The starting design is a helical minibinder of 64 residues that sits against strands and neighbouring loops of its target, a bacterial DUF2442 domain-containing protein. All structures and binding effects described here are computed estimates that only experiments could confirm.

Target sequence: MNTIISEIEPVAIRAWAENRLIYVELTDGRVIAFPADRFRILKEASENELQEVRIEVEGHALRWDTLDEDLTVAGVVAGRFQLPLPENHTQARAA

Starting design: GEEEILAAFERLARQPADEAALDIRMAFIRSVVRKVNLSKRVTKRILEIYRIFEEELREIREEQ

In silico complex, binder last:
């Protein structure tokens, strides 16, 4: 079995927002995405505010300074969201 | 639990530290946030403490 630390403990190297999705490029080669609407503070944010996402804590956290909101990269990779998928998911598909 | 972890970092945030101590504290926070079950409140506060240590470290390095 092949055990490389960056593959079992991936962190973020890039993050951006587009169409109310938050994208995160990880050190294990994945790009993941999740809807902003899965998080209470991000759900209320404008697209311009979402686009301010930055990587902090050496890739362990995502931060929106103007919203004073932080998410852990480990949490988003594990699929730990605050809000469920909307009932009307044909309009807002979740990752 | 998470309250004891937070209390420990709150205590550390009030203590003076040199560069080596700050590096160790920051690495410990990175290890802790790797745990996916921290509440939003504790996560938020621990990351605030991380930024305090980060700023202190930056100031030490700029004085060199």
């Amino acid at each position: 079995m092949n055990t490389i630390i960056s593959e079992i403990e991936p962190v973020a190297i890039r993050a951006w927002a587009e169409n109310r999705l938050i994208y995160v490029e990880l050190t294990d080669g994945r790009v993941i995405a999740f809807p902003a609407d899965r998080f209470r503070i991000l759900k209320e944010a404008s697209e311009n505010e979402l686009q301010e996402v930055r990587i902090e804590v050496e890739g362990h956290a995502l931060r929106w300074d103007t919203l004073d909101e932080d998410l852990t990269v480990a949490g988003v990779v594990a699929g730990r969201f605050q809000l469920p998928l909307p009932e009307n998911h044909t309009q807002a598909r979740a990752a | 639990g998470e309250e004891e972890i937070l209390a420990a970092f709150e205590r550390l945030a009030r203590q003076p530290a040199d560069e080596a101590a700050l590096d160790i504290r920051m690495a410990f926070i990175r290890s802790v946030v790797r745990k996916v079950n921290l509440s939003k409140r504790v996560t938020k506060r621990i990351l605030e403490i991380y930024r305090i240590f980060e700023e202190e470290l930056r100031e030490i390095r700029e004085e060199q």

From the binder's second helix, R30 lies against target V57, E58 and H60 and forms a salt bridge with E58, while V33 meets target T72 and R34 meets target E9. In the following loop, N37 hydrogen-bonds to target R80.

The third helix faces a largely acidic surface. Binder K40 pairs with target E69, K44 with target D68, and R51 with target E56 and D70. Binder L47 rests against target D70, and Y50 against target V57. Like charges also approach each other, with binder E48 near target D68 and binder R51 against target R63.

## Mutant 1: position 40

Replacing K with I at position 40 puts the mutant behind the starting design in the prediction. The salt bridge to target E69 disappears, and isoleucine leans against target Q82 instead. A nonpolar contact seems a poor exchange for a polar partner to E69.

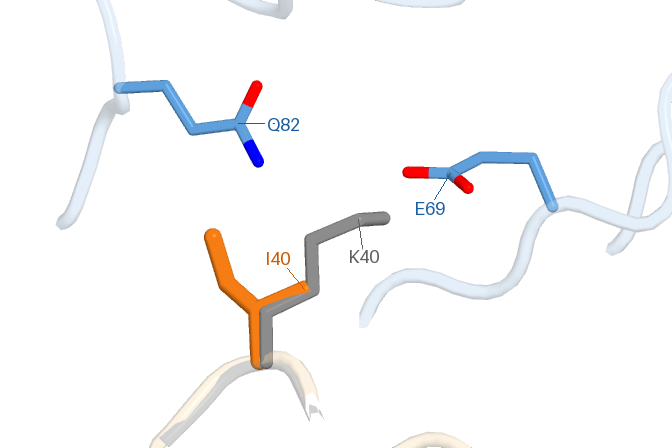
K to I at position 40, with the old side chain in gray, the new one in orange, and target E69 and Q82 in blue. Each close-up shows one of several predicted models, with close polar atoms joined by dashes; only those that persist from model to model count as bonds in the text.

## Mutant 2: position 30

R to K at position 30 comes out behind in the prediction. Lysine keeps the contacts with target V57, E58 and H60, including the salt bridge, while binder K44 now lies near the like-charged target R63. That repulsion may contribute, as may the loss of arginine's broad, flat end group.

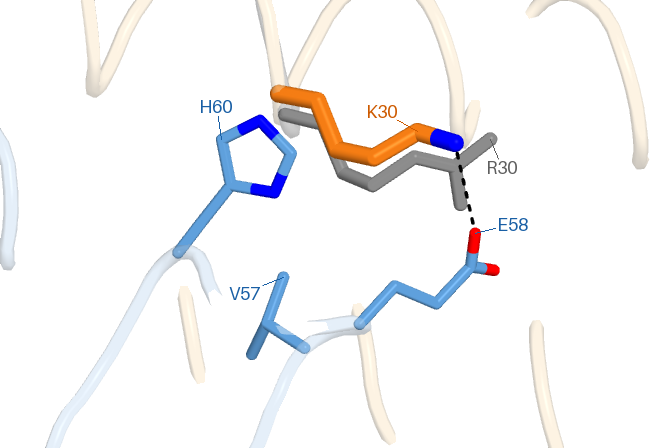
R to K at position 30, beside target V57, E58 and H60.

## Mutant 3: position 51

With R to I at position 51, the prediction falls far behind the incumbent, which is still the starting design. Arginine bridges target E56 and D70, whereas the mutant cannot be placed reliably on the target. A short hydrocarbon presumably leaves these carboxylates without a partner.

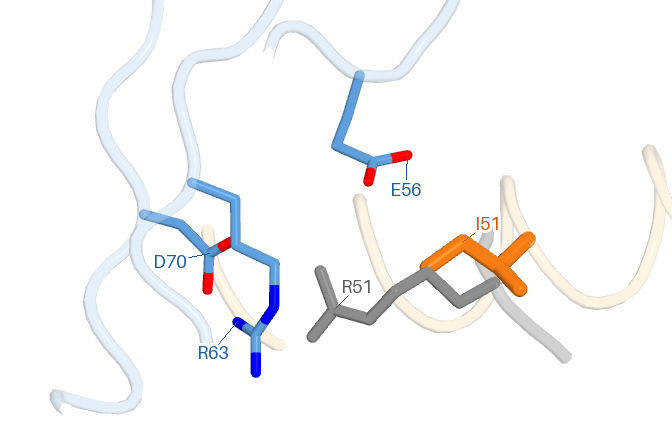
R to I at position 51, with target E56, R63 and D70.

## Mutant 4: position 50

The prediction puts Y to V at position 50 far behind. Tyrosine lies against target V57, and with valine no dependable binding arrangement emerges. The smaller, branched side chain may fall short of V57, and it is also less suited to a helix.

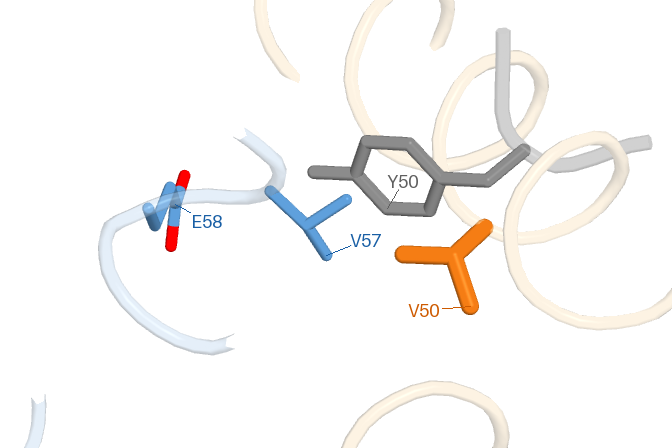
Y to V at position 50, near target V57 and E58.

## Mutant 5: position 51

R to K at position 51 comes out far behind in the prediction. Lysine retains the salt bridge to target E56 but loses the one to D70, and it stays near the positive charge of target R63 without stacking against it. Charge alone appears insufficient here, and arginine's reach and wider spread of hydrogen-bond donors probably matter.

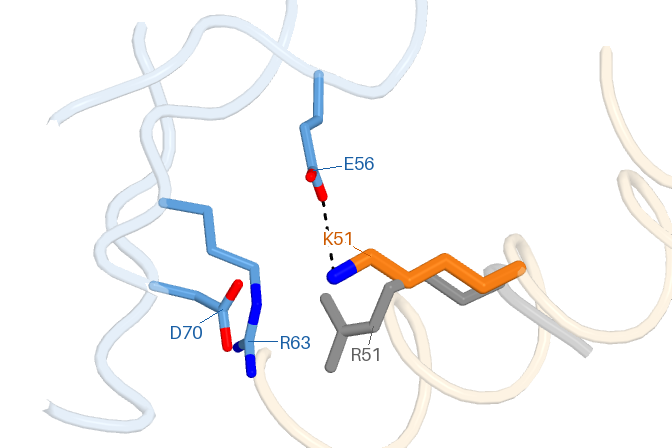
R to K at position 51, among target E56, R63 and D70.

## Mutant 6: position 30

The mutant with R to H at position 30 finishes behind in the prediction. Histidine still touches target E58 and H60, but the salt bridge and the V57 contact are gone, plausibly because it is shorter and mostly uncharged. Binder E48 is no longer close to target D68, though any relief from that repulsion seems too small to compensate.

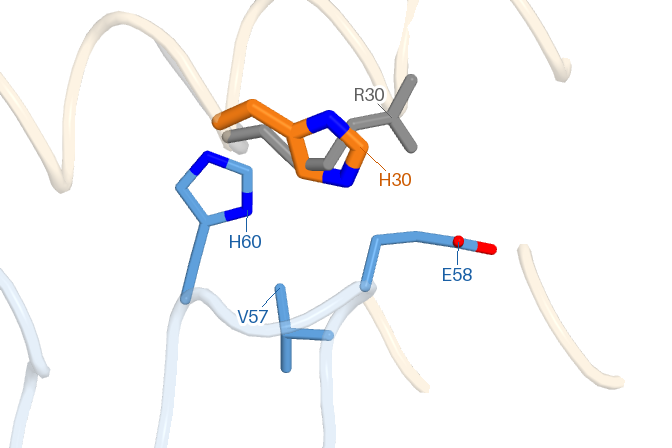
R to H at position 30, with target V57, E58 and H60.

## Mutant 7: position 47

L to Y at position 47 lands far behind in the prediction. Where leucine rests against target D70, tyrosine also reaches V57, A61 and T72 and hydrogen-bonds to the H60 backbone. These added contacts do not explain the result, although the large ring may crowd a site better fitted to leucine.

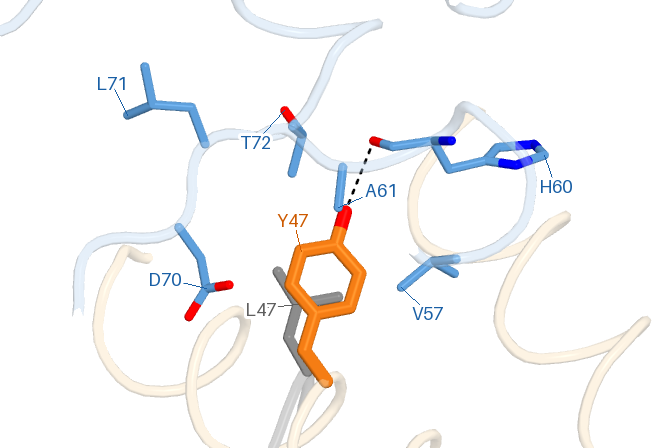
L to Y at position 47, with target V57, H60, A61, D70, L71 and T72.

## Mutant 8: position 47

In the prediction, L to H at position 47 is far behind the incumbent. Leucine's contact with target D70 gives way to an uncertain placement of the binder. Taken with the tyrosine mutant, this suggests that the site accommodates a compact aliphatic side chain more readily than a rigid ring with polar atoms.

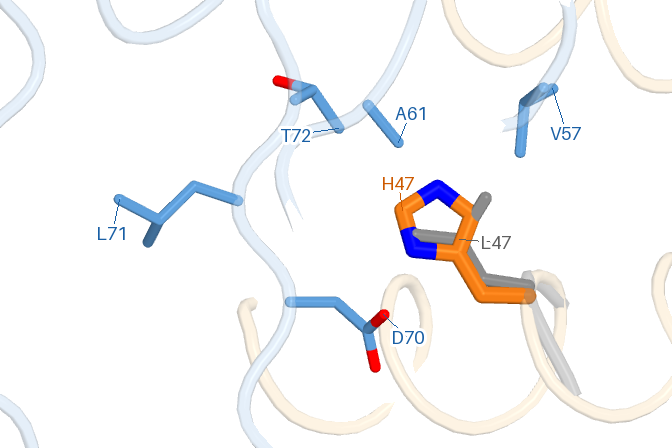
L to H at position 47, laid onto the earlier design's pose, with target V57, A61, D70, L71 and T72.

## Mutant 9: position 34

R to S at position 34 comes out ahead in the prediction. Arginine lies against target E9 without forming a salt bridge, whereas serine hydrogen-bonds to it. A small hydroxyl probably engages this loop residue at less cost than holding a long, flexible chain in place. The mutant becomes the incumbent, and S34 is carried forward.

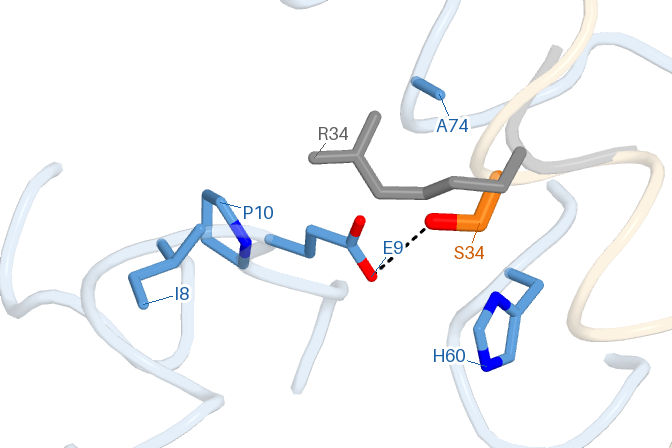
R to S at position 34, with target I8, E9, P10, H60 and A74.

## Mutant 10: position 50

Y to K at position 50 leaves the mutant far behind the new incumbent in the prediction. No trustworthy model of the complex results, so lysine's contacts are unknown. A flexible, charged chain is likely a poor substitute for a ring against the nonpolar target V57, even with acidic residues nearby.

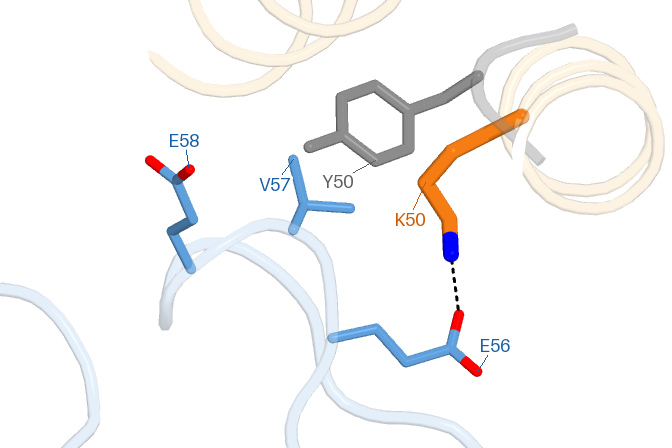
Y to K at position 50, near target E56, V57 and E58.

## Mutant 11: position 33

The prediction places V to H at position 33 far behind. In the incumbent, valine sits against target H60, but the histidine mutant has no well-defined position on the target. There may be too little room for a larger, more polar side chain.

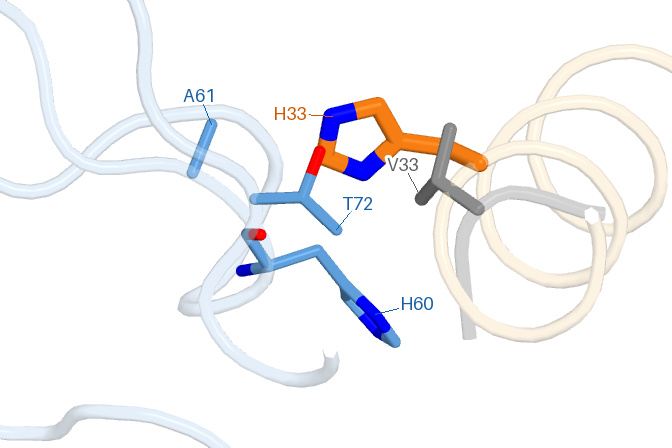
V to H at position 33, facing target H60, A61 and T72.

## Mutant 12: position 30

R to K at position 30, now made alongside S34, comes out behind in the prediction. Lysine keeps the salt bridge with target E58 and the contact with H60 but loses V57, while binder S34 gains a hydrogen bond to target H60. Lysine trails in both backgrounds, which suggests that arginine's shape contributes beyond its charge.

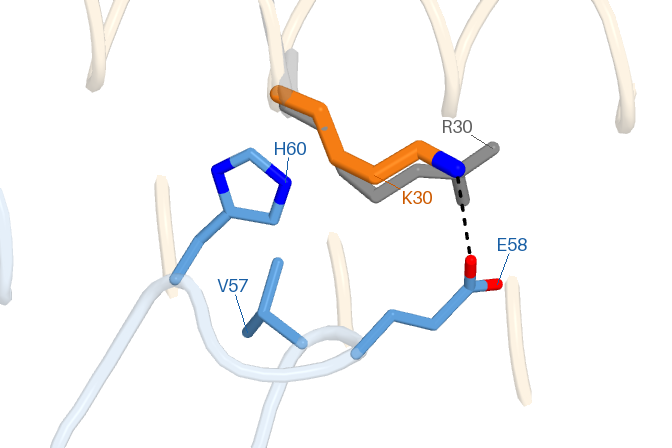
R to K at position 30, shown with target V57, E58 and H60.

## Mutant 13: position 50

With Y to F at position 50, the design drops far behind in the prediction. Phenylalanine still meets target V57, but binder R30 no longer does. The tyrosine hydroxyl may help organize this patch, though it has no identified hydrogen bond to the target, and the contacts do not account for so large a loss.

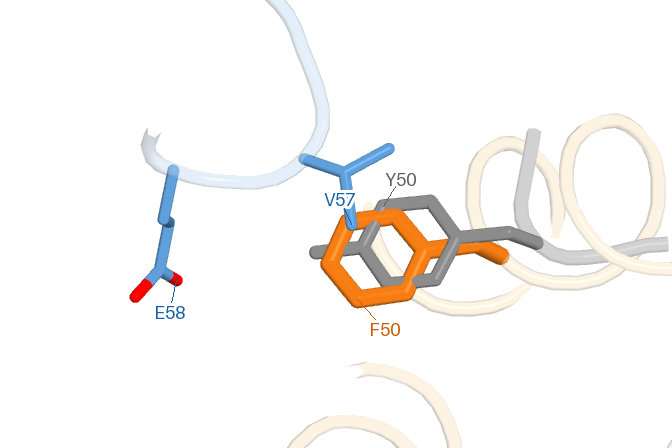
Y to F at position 50, beside target V57 and E58.

## Mutant 14: position 36

V to W at position 36 comes out about level with the incumbent in the prediction. Both side chains only graze target R80 from the binder's loop, so the extra bulk apparently finds little to engage or obstruct. The replacement is not kept.

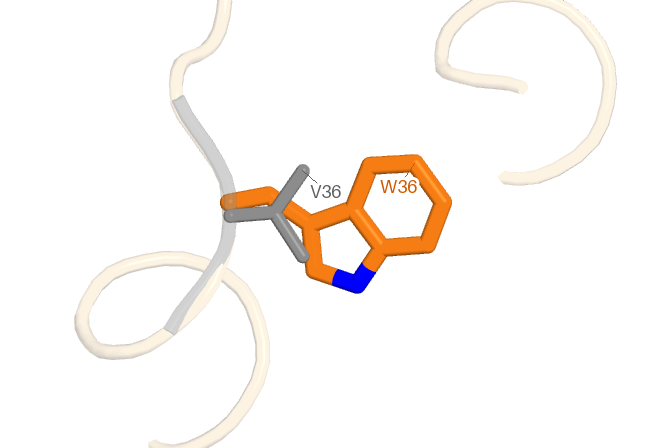
V to W at position 36, with no target residue near enough to be drawn.

## Mutant 15: position 40

The prediction puts K to Q at position 40 ahead. Lysine's salt bridge with target E69 becomes a hydrogen bond, and glutamine also bonds to the backbone of target D70. Binder K44 meanwhile switches its salt bridge from target D68 to E69. Unlike isoleucine, the amide can maintain a polar network here, which may explain why the charge is dispensable. This mutant becomes the incumbent, carrying S34 and Q40.

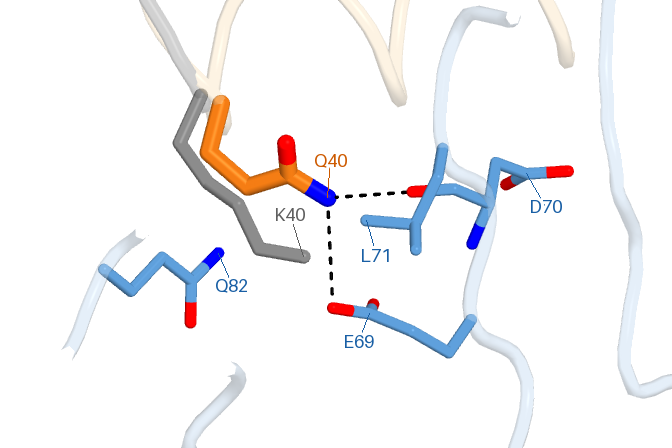
K to Q at position 40, with target E69, D70, L71 and Q82.

## Mutant 16: position 33

V to Y at position 33 ends far behind in the prediction. Valine now makes only glancing contact with target H60, T72 and A74, yet tyrosine leaves the binding geometry unresolved. As with histidine, the likely problem is bulk in a gap too narrow for a ring.

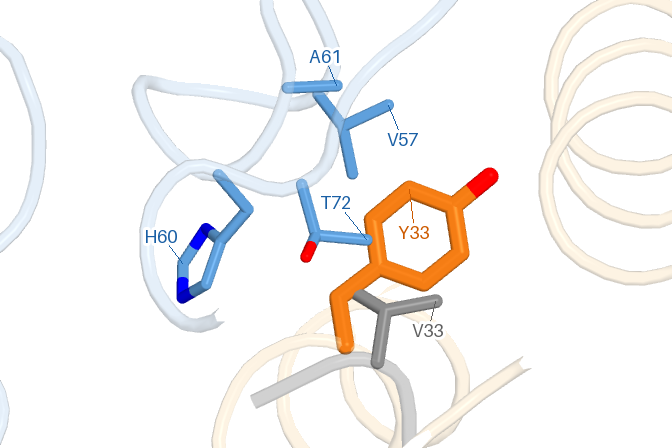
V to Y at position 33, facing target V57, H60, A61 and T72.

## Mutant 17: position 50

The mutant carrying Y to E at position 50 comes out far behind in the prediction. Glutamate still touches target V57, and binder L47 gains a contact with target A61, so lost contacts are not an evident cause. Exchanging an aromatic surface for a negative charge near target E58 is plausibly unfavorable.

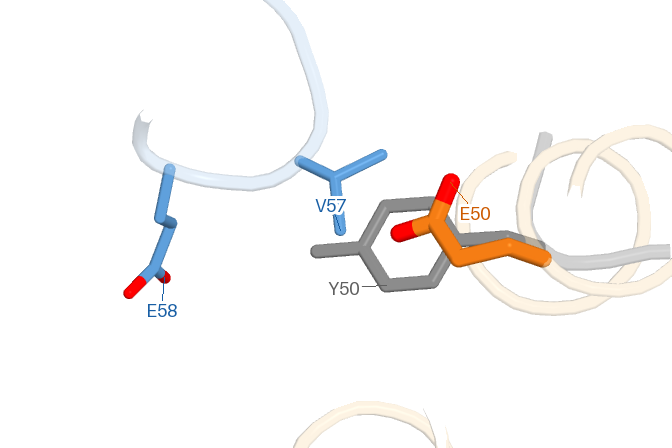
Y to E at position 50, near target V57 and E58.

## Mutant 18: position 23

D to E at position 23 leaves the prediction essentially unchanged. Neither residue engages the target consistently from this part of the second helix, and the charge is conserved, so the interface probably senses little difference. The incumbent stands.

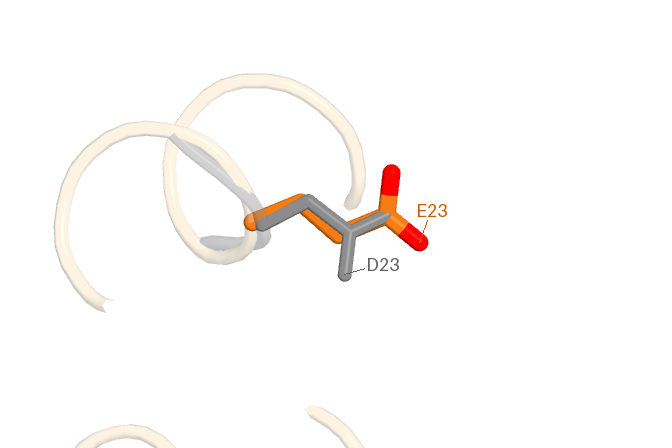
D to E at position 23, with no target residue close enough to appear.

## The final design and the target's preferences

The best design of the series combines R to S at position 34 with K to Q at position 40. It comes out far ahead of the starting design in the prediction, and its interface is modelled with confidence.

Final design: GEEEILAAFERLARQPADEAALDIRMAFIRSVVSKVNLSQRVTKRILEIYRIFEEELREIREEQ

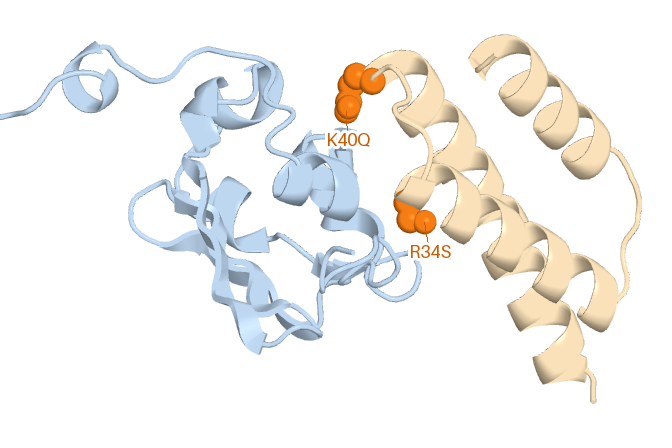
The whole final complex, with the target in pale blue, the binder in pale orange and the side chains that differ from the start as orange spheres.

The predictions favor arginine at binder positions 30 and 51, where it combines packing with salt bridges, to target E58 and D70 respectively in the final design. They also favor tyrosine at position 50 against target V57, leucine at 47 against target D70, and a small side chain such as valine at 33.

At binder positions 34 and 40, the preference is for neutral hydrogen-bonding groups: serine for target E9, and glutamine for target E69 and the D70 backbone. Binder N37 and K44 add polar contacts, N37 with target R80 and K44 with target E69 and the D68 backbone, although no mutant tests them. The replacements tried at positions 23 and 36 make little difference.

The predictions argue most strongly against rings at binder positions 33 and 47 and against replacing Y50 or R51, even with their close relatives phenylalanine and lysine. Lysine or histidine at 30 and isoleucine at 40 are also disfavored. Acidic as this target surface is, its predicted preference is for side chains of the right reach, shape and hydrogen bonding over positive charge alone.